Biochemist: The target is a gammaproteobacterial protein containing a histidine kinase dimerization/phospho-acceptor domain: IAQSALRTQMVNELEHAKVTSETERLRSALLYSVSHDLRSPLDSILGAADTLANSKAEMTEQDQQDLLETLHLEGESLHRSIPTLLDMT

The starting minibinder is: SDSKEEKEELKEAVLSDLRSIIEQFQERVDVLERRLDEPPPDGPGRDDLREEADLIGSLIAVLRAAIRLVENV

Folding the sequences together gives this model.
């Protein structure tokens, strides 16, 4: 019950997260509360999205396209893996 | 010009991917919540079901944050 209350509190905080420093807090909470099999691909997806949004002015259009392609490939890979990953947890 | 169109197509593909992952996670949460509402509510594994539902909810929140970030590109 106490762990369930803590997880509910964490979910509520995630709903109020901002793009910058709250994104780093979301990443830390994800690493703490998820199985290691989901942690790496989700951290990669969030990190790439964060780079696109917060470093866009320092990137060329080609850099942005390359990072979007990386996100797409990782998203497709995670989508394919979810049935297996959820069965293992 | 062509590069800009390719970027917008990739952006839409990424958003579609992330939304599809959220749908898979939401479907799993729906199953878990249905199991948690079943009588009797006891037995081994109930705490595991609750933990899994909470975990997947956190993953959905992360994916929604990623969608918001990508939409700003």
């Amino acid at each position: 019950i106490a762990q369930s209350a803590l997880r509910t509190q964490m979910v509520n905080e995630l709903e109020h997260a901002k793009v910058t420093s709250e994104t780093e807090r979301l990443r830390s909470a994800l690493l703490y509360s998820v199985s290691h099999d989901l942690r790496s691909p989700l951290d990669s997806i969030l990190g790439a999205a964060d780079t696109l949004a917060n470093s866009k002015a320092e990137m060329t259009e080609q850099d942005q396209q390359d990072l979007l392609e990386t996100l797409h490939l990782e998203g497709e890979s995670l989508h394919r893996s979810i049935p297996t990953l959820l069965d293992m947890t | 010009s062509d590069s800009k169109e390719e970027k917008e197509e990739l952006k839409e593909a990424v958003l579609s991917d992330l939304r599809s992952i959220i749908e898979q996670f939401q479907e799993r949460v729906d199953v878990l919540e249905r199991r948690l509402d079943e009588p009797p509510p006891d037995g081994p594994g109930r705490d595991d079901l609750r933990e899994e539902a909470d975990l997947i909810g956190s993953l959905i929140a992360v994916l929604r944050a990623a969608i918001r970030l990508v939409e700003n590109v």

Where do they meet?

Structural biologist: On a helical, leucine-rich target surface. The binder's first helix follows target Gln65 to Leu86, and its second crosses target Leu42, Leu46 and Ala49. Every structure and binding effect here is a computational prediction, not a measurement.

Biochemist: What do you predict for tyrosine in place of binder Val14?

Structural biologist: Probably much weaker engagement. Valine nestles against target Leu68, Leu71 and His72, whereas the mutant has no reliable pose. The ring may not fit.

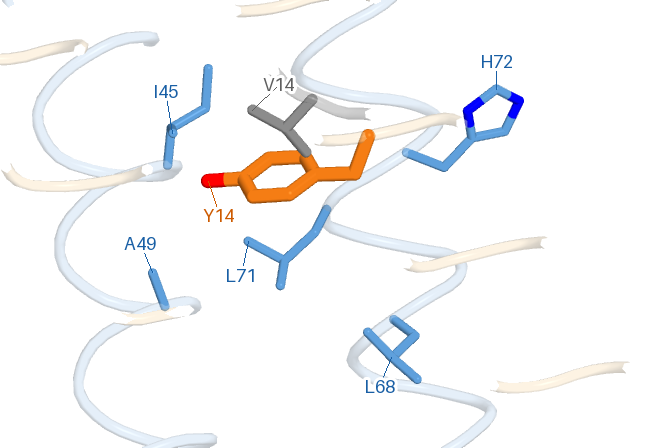
Tyrosine (orange) in place of Val14 (gray), with target Leu68, Leu71 and His72 (blue). In every panel, a dashed line is a polar contact in that particular model; some don't hold up in repeat predictions, and the text doesn't count them.

Biochemist: Is tyrosine in place of binder Ser20 expected to increase affinity?

Structural biologist: No, a decrease is expected. Tyrosine lies against target His79, which serine only grazes, but binder Leu10 and Val14 lose contacts, perhaps outweighing that gain.

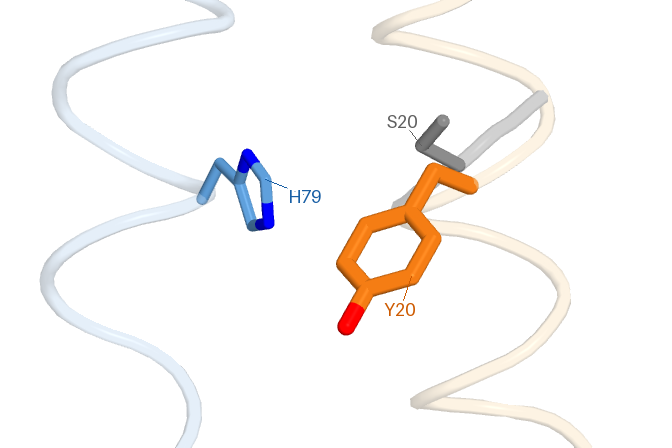
Tyrosine in place of Ser20, with target His79.

Biochemist: Any penalty from serine in place of binder Asp17 plus valine in place of Glu52?

Structural biologist: None predicted, and no bonus either. Serine trades a hydrogen bond to target His72 for one to Glu76, whose charge aspartate shares. Valine gains packing against target Leu31. Their effects may cancel.

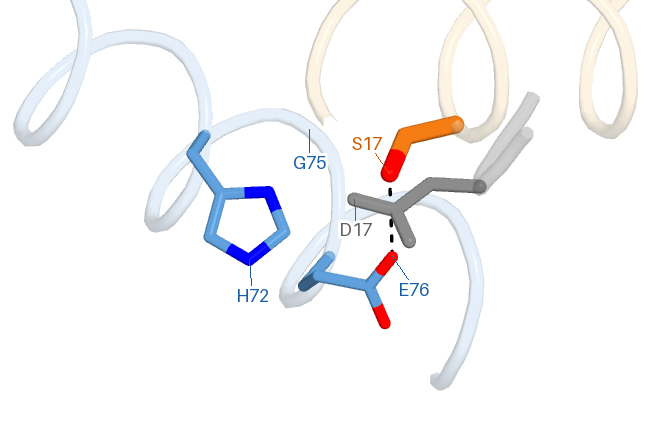
Serine in place of Asp17, with target His72, Gly75 and Glu76.

Biochemist: Would leucine in place of binder Ala61 plus tyrosine in place of Val70 strengthen or weaken binding?

Structural biologist: They are predicted to weaken it greatly, leaving no convincing pose. Ala61 has no steady contact and Val70 only skims target Ala49, Leu68 and Leu71, so contacts don't identify the cause.

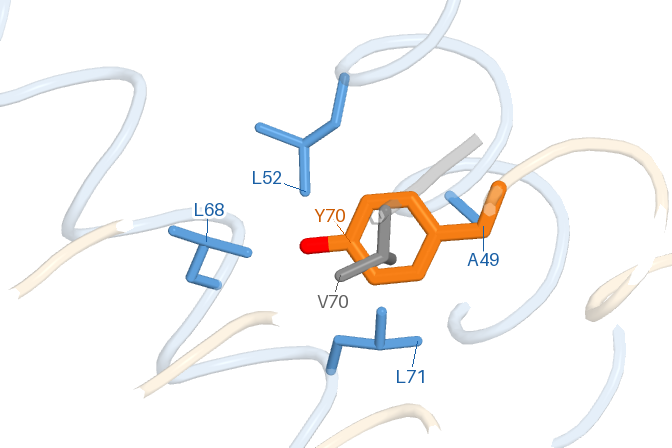
Tyrosine in place of Val70, with target Ala49, Leu68 and Leu71.

Biochemist: I can only budget for improvements. Does glutamine in place of binder Asp17 plus histidine in place of Gln24 qualify?

Structural biologist: No, predicted binding falls. Histidine keeps a hydrogen bond to target His79. Glutamine loses the one to target His72 without gaining another as serine does, which may matter.

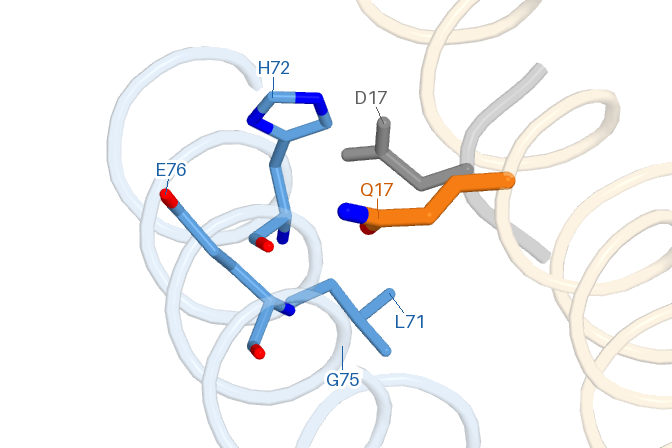
Glutamine in place of Asp17, with target His72, Gly75 and Glu76.

Biochemist: Should alanine in place of binder Val73 leave binding intact or change it?

Structural biologist: Change it for the better, as modelled, making this the best design so far. This terminal residue still touches target Leu52 and hydrogen-bonds through backbone to Lys56, and now reaches Ala53. Binder Phe25 also gains target Leu38, suggesting better overall seating.

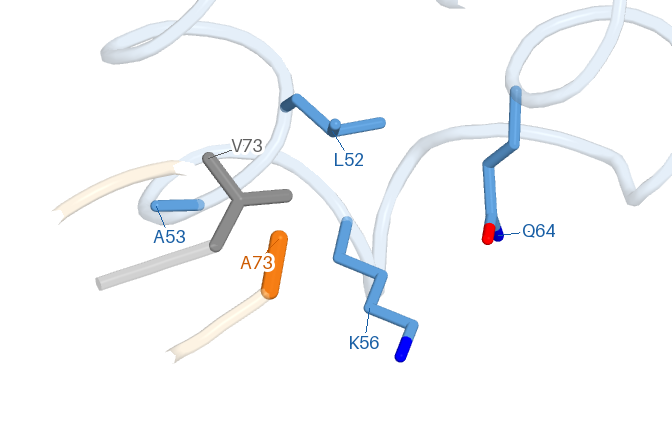
Alanine in place of Val73, with target Leu52, Ala53 and Lys56.

Biochemist: Building on that, what follows from isoleucine in place of binder Asp48 plus alanine in place of Glu52?

Structural biologist: Probably much weaker engagement. The pose changes, putting isoleucine against distant target Gln64. Glu52's packing against target Leu31 and hydrogen bond to Thr89 disappear; they may help position the second helix.

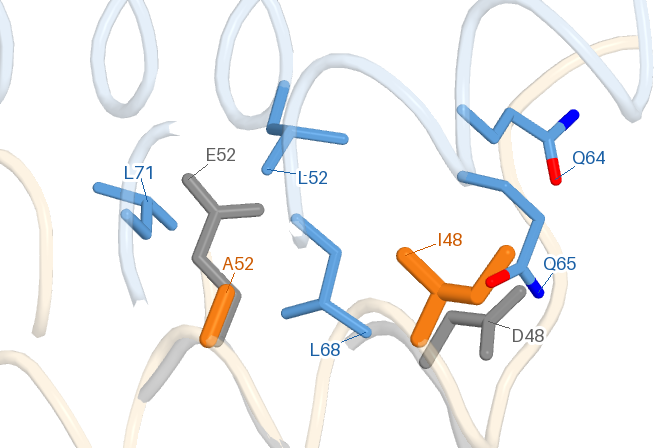
Isoleucine in place of Asp48 and alanine in place of Glu52, with target Gln64 and Leu68, the old binder overlaid on the new pose.

Biochemist: Should affinity rise with phenylalanine in place of binder Lys7 plus threonine in place of Asp48?

Structural biologist: No, it is expected to fall. Phenylalanine gains target Leu52 but forfeits lysine's salt bridge to Glu61 and hydrogen bond to Gln64, possibly a poor exchange. Threonine, like aspartate, hardly meets the target.

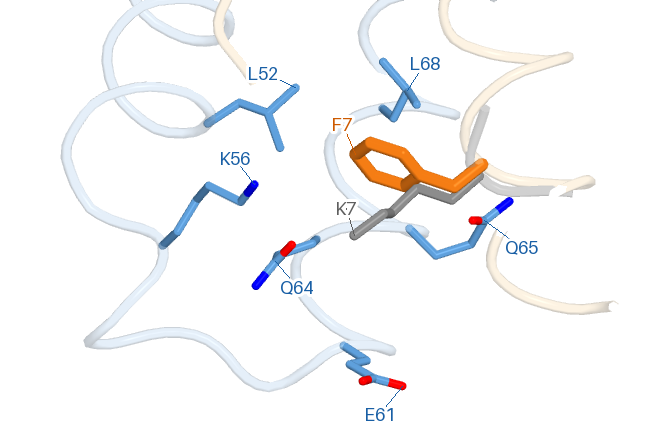
Phenylalanine in place of Lys7, with target Leu52, Glu61 and Gln64.

Biochemist: Any binding cost to isoleucine in place of binder Leu18?

Structural biologist: Yes, a predicted penalty. Leucine rests against target Ile45, which isoleucine only brushes, and binder Glu52 loses its contacts. Branching nearer the backbone may spoil the fit.

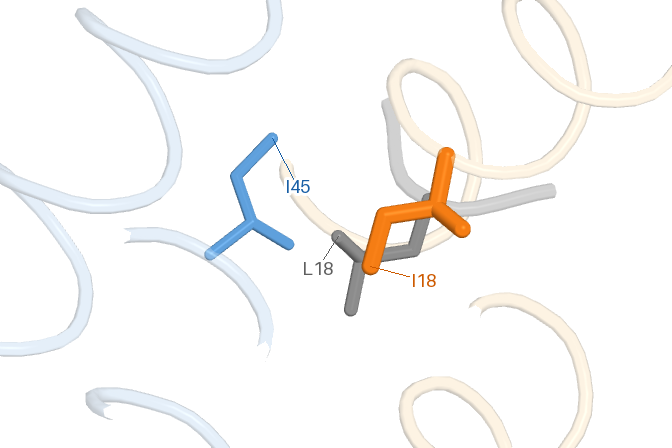
Isoleucine in place of Leu18, with target Ile45.

Biochemist: Stronger or weaker with glutamine in place of binder Ser3, asparagine in place of Lys7 and isoleucine in place of Leu18?

Structural biologist: Predicted weaker, with a shifted pose. Glutamine hydrogen-bonds to target Gln62 and Gln65, but asparagine reduces the Glu61 salt bridge to hydrogen bonding. The isoleucine, unfavorable alone, again scarcely reaches target Ile45.

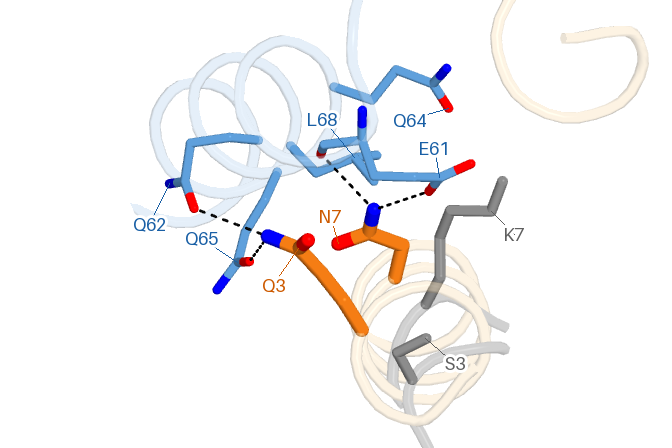
Glutamine in place of Ser3 and asparagine in place of Lys7, with target Glu61, Gln62 and Gln65, the old binder overlaid on the new pose.

Biochemist: Do aspartate in place of binder Glu6, alanine in place of Lys7 and phenylalanine in place of Leu69 make my budget?

Structural biologist: No, predicted binding drops sharply, with no dependable pose. Alanine cannot bridge to target Glu61, and phenylalanine may crowd Ala49, Asp50 and Ala53, where leucine fits. No single edit can be blamed.

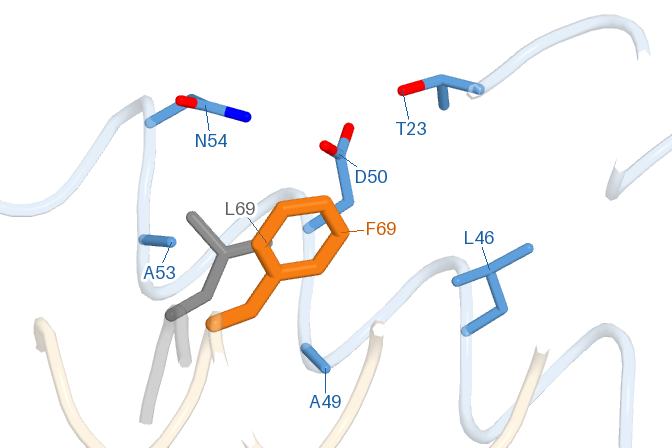
Phenylalanine in place of Leu69, with target Ala49, Asp50 and Ala53.

Biochemist: Does histidine in place of binder Gln24 plus methionine in place of Glu51 change binding?

Structural biologist: Much for the worse, as computed. Histidine keeps target Pro83 but loses Ile82 and the hydrogen bond to His79's backbone. Methionine finds no steady partner. Binder Leu10, Val14 and Ile21 shed contacts too, suggesting a loosened first helix.

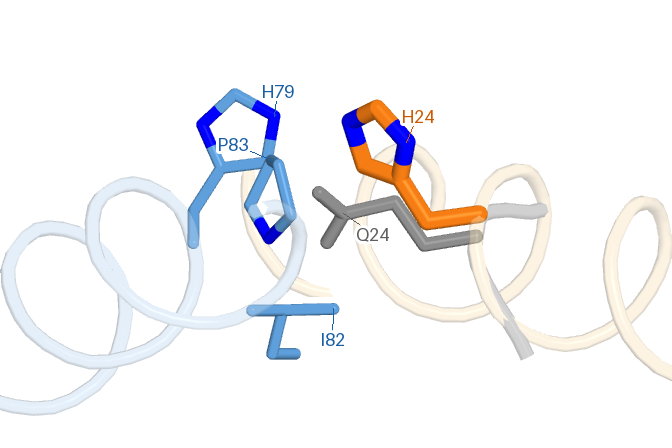
Histidine in place of Gln24, with target His79, Ile82 and Pro83.

Biochemist: Your prediction for arginine in place of binder Glu6 plus threonine in place of Val62?

Structural biologist: Probably stronger engagement, so both join the best design so far. Arginine lies against target Gln65, which glutamate only grazes. Threonine, shaped like valine, retains target Leu42 and Leu46 and adds a hydrogen bond to Arg39. Either could be responsible.

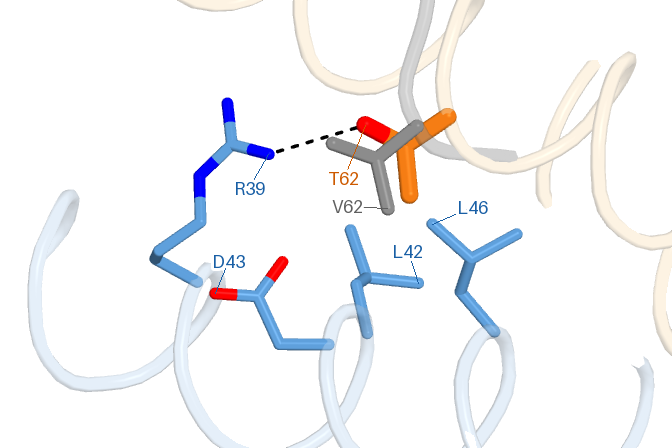
Threonine in place of Val62, with target Arg39, Leu42 and Leu46.

Biochemist: Is higher affinity expected from lysine in place of binder Leu10 plus serine in place of Asp48?

Structural biologist: No, a large decrease is expected. Lysine keeps target Leu68 but loses Gln65 and Glu69. Asp48 by now forms a salt bridge with target Arg27, and serine offers only a hydrogen bond. Both losses may contribute.

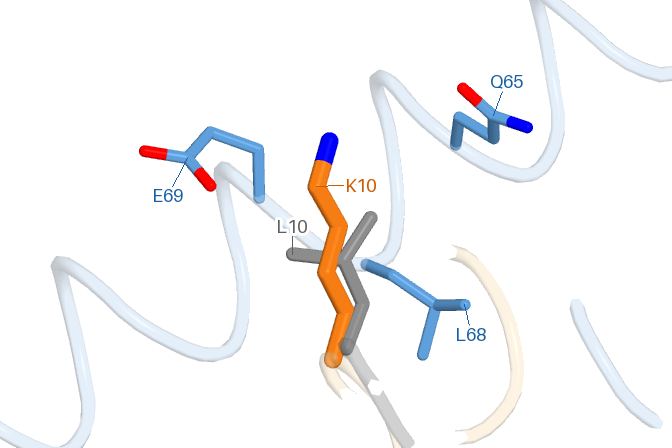
Lysine in place of Leu10, with target Gln65, Leu68 and Glu69.

Biochemist: Any penalty from valine in place of binder Leu18 plus tyrosine in place of Glu52?

Structural biologist: Yes, one is predicted. Valine loses target Ile45, echoing isoleucine. Tyrosine preserves contact with target Leu31 and Thr89 but lacks the charge for glutamate's current salt bridge to Arg27.

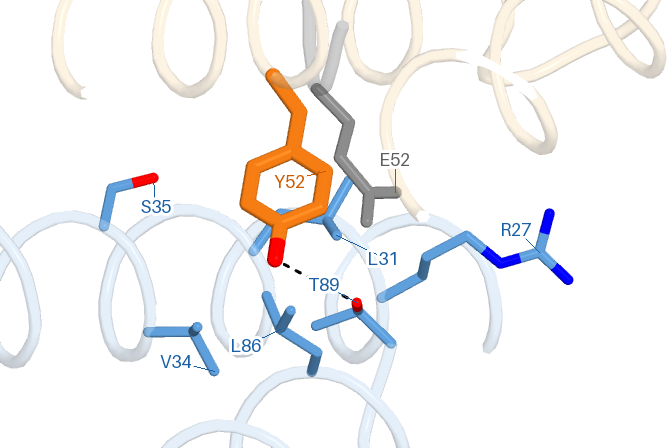
Tyrosine in place of Glu52, with target Arg27, Leu31 and Thr89.

Biochemist: Would threonine in place of binder Leu10, tryptophan in place of Asp48 and phenylalanine in place of Leu59 strengthen or weaken binding?

Structural biologist: They are predicted to strengthen it, and all enter the best design so far. Threonine hydrogen-bonds to target Gln65 while keeping Leu68 and Glu69. Tryptophan gives up the salt bridge but spans target Arg27, Leu31 and Thr89, hydrogen-bonding to Arg27's backbone. Phenylalanine keeps leucine's target partners, Leu38, Arg39 and Leu42. Broader packing may help, though no edit is isolated.

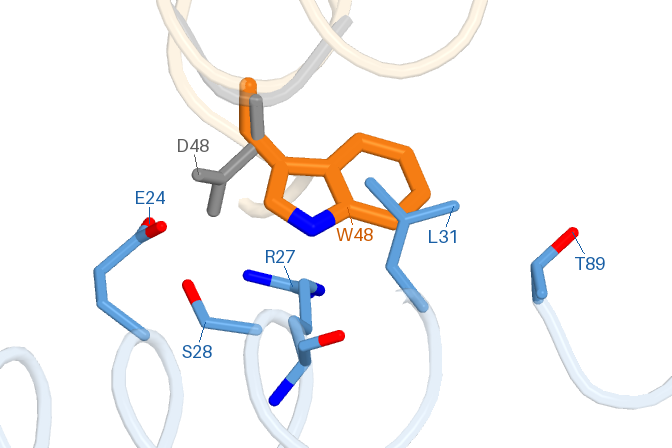
Tryptophan in place of Asp48, with target Arg27, Leu31 and Thr89.

Biochemist: Does phenylalanine in place of binder Ala73 earn a place in my budget?

Structural biologist: No, predicted binding is flat. The ring gains target Gln64 and Leu68, loses Ala53 and keeps the backbone hydrogen bond to Lys56. Smallness alone evidently doesn't explain alanine's advantage over valine.

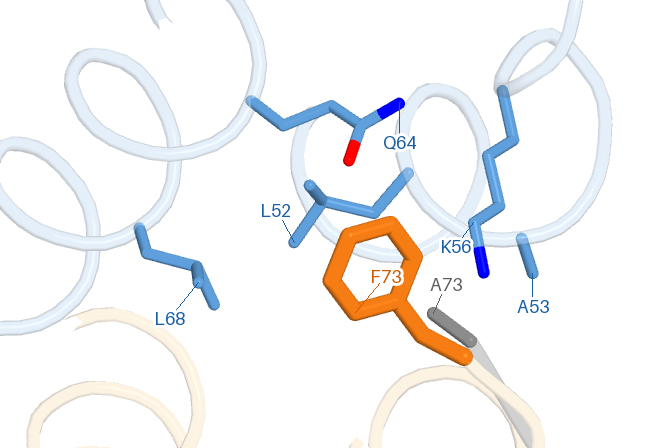
Phenylalanine in place of Ala73, with target Ala53, Lys56, Gln64 and Leu68.

Biochemist: Do leucine in place of binder Gln24, isoleucine in place of Glu51 and methionine in place of Leu63 alter binding?

Structural biologist: They should leave predicted binding intact, and aren't kept. Leucine trades the hydrogen bond to target His79 for packing against Pro83, and isoleucine withdraws from Leu31. Methionine reaches target Ile45 as binder Leu18 loses it, perhaps compensating.

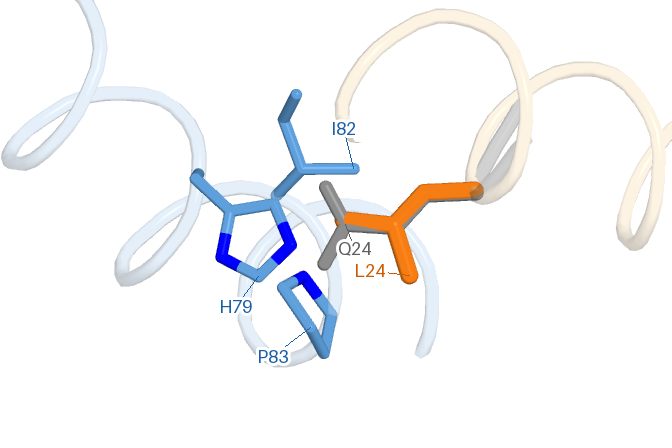
Leucine in place of Gln24, with target His79, Ile82 and Pro83.

Biochemist: Which design is best overall?

Structural biologist: The one carrying Arg6, Thr10, Trp48, Phe59, Thr62 and Ala73, predicted to bind far better than the start: SDSKERKEETKEAVLSDLRSIIEQFQERVDVLERRLDEPPPDGPGRDWLREEADLIGSFIATLRAAIRLVENA

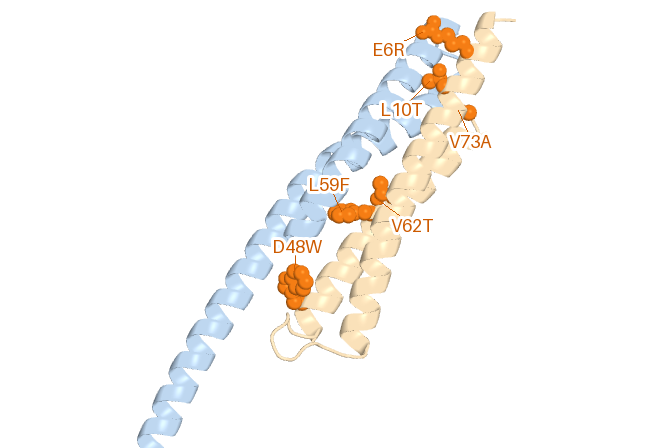
The final complex, with the target pale blue, the binder pale orange and changed side chains as orange spheres.

Biochemist: So what does this target want?

Structural biologist: The predictions favor a hydrophobic core with well-fitted side chains. On the binder's first helix, that means compact Val14 against target Leu68 and Leu71, Leu18 against Ile45, and Ile21 and Phe25 around Ile82. The second helix offers Phe59 and Thr62 to target Leu42 and Leu69 to Ala49 and Ala53, followed by Ala73 beside Leu52.

At the edges, they favor positively charged binder Arg6 and Lys7 opposite target Glu69 and Glu61, and hydrogen bonds from binder Thr10, Asp17 and Gln24 to target Gln65, His72 and His79. Binder Trp48 and Glu52 combine packing and hydrogen bonding around target Leu31 and Thr89.

They disfavor tyrosine at binder positions 14 and 20, and isoleucine at 18. Less certainly, because these edits come in combinations, they disfavor replacing binder Lys7, lysine at 10, valine at 18, histidine at 24 and aromatic rings at 69 or 70.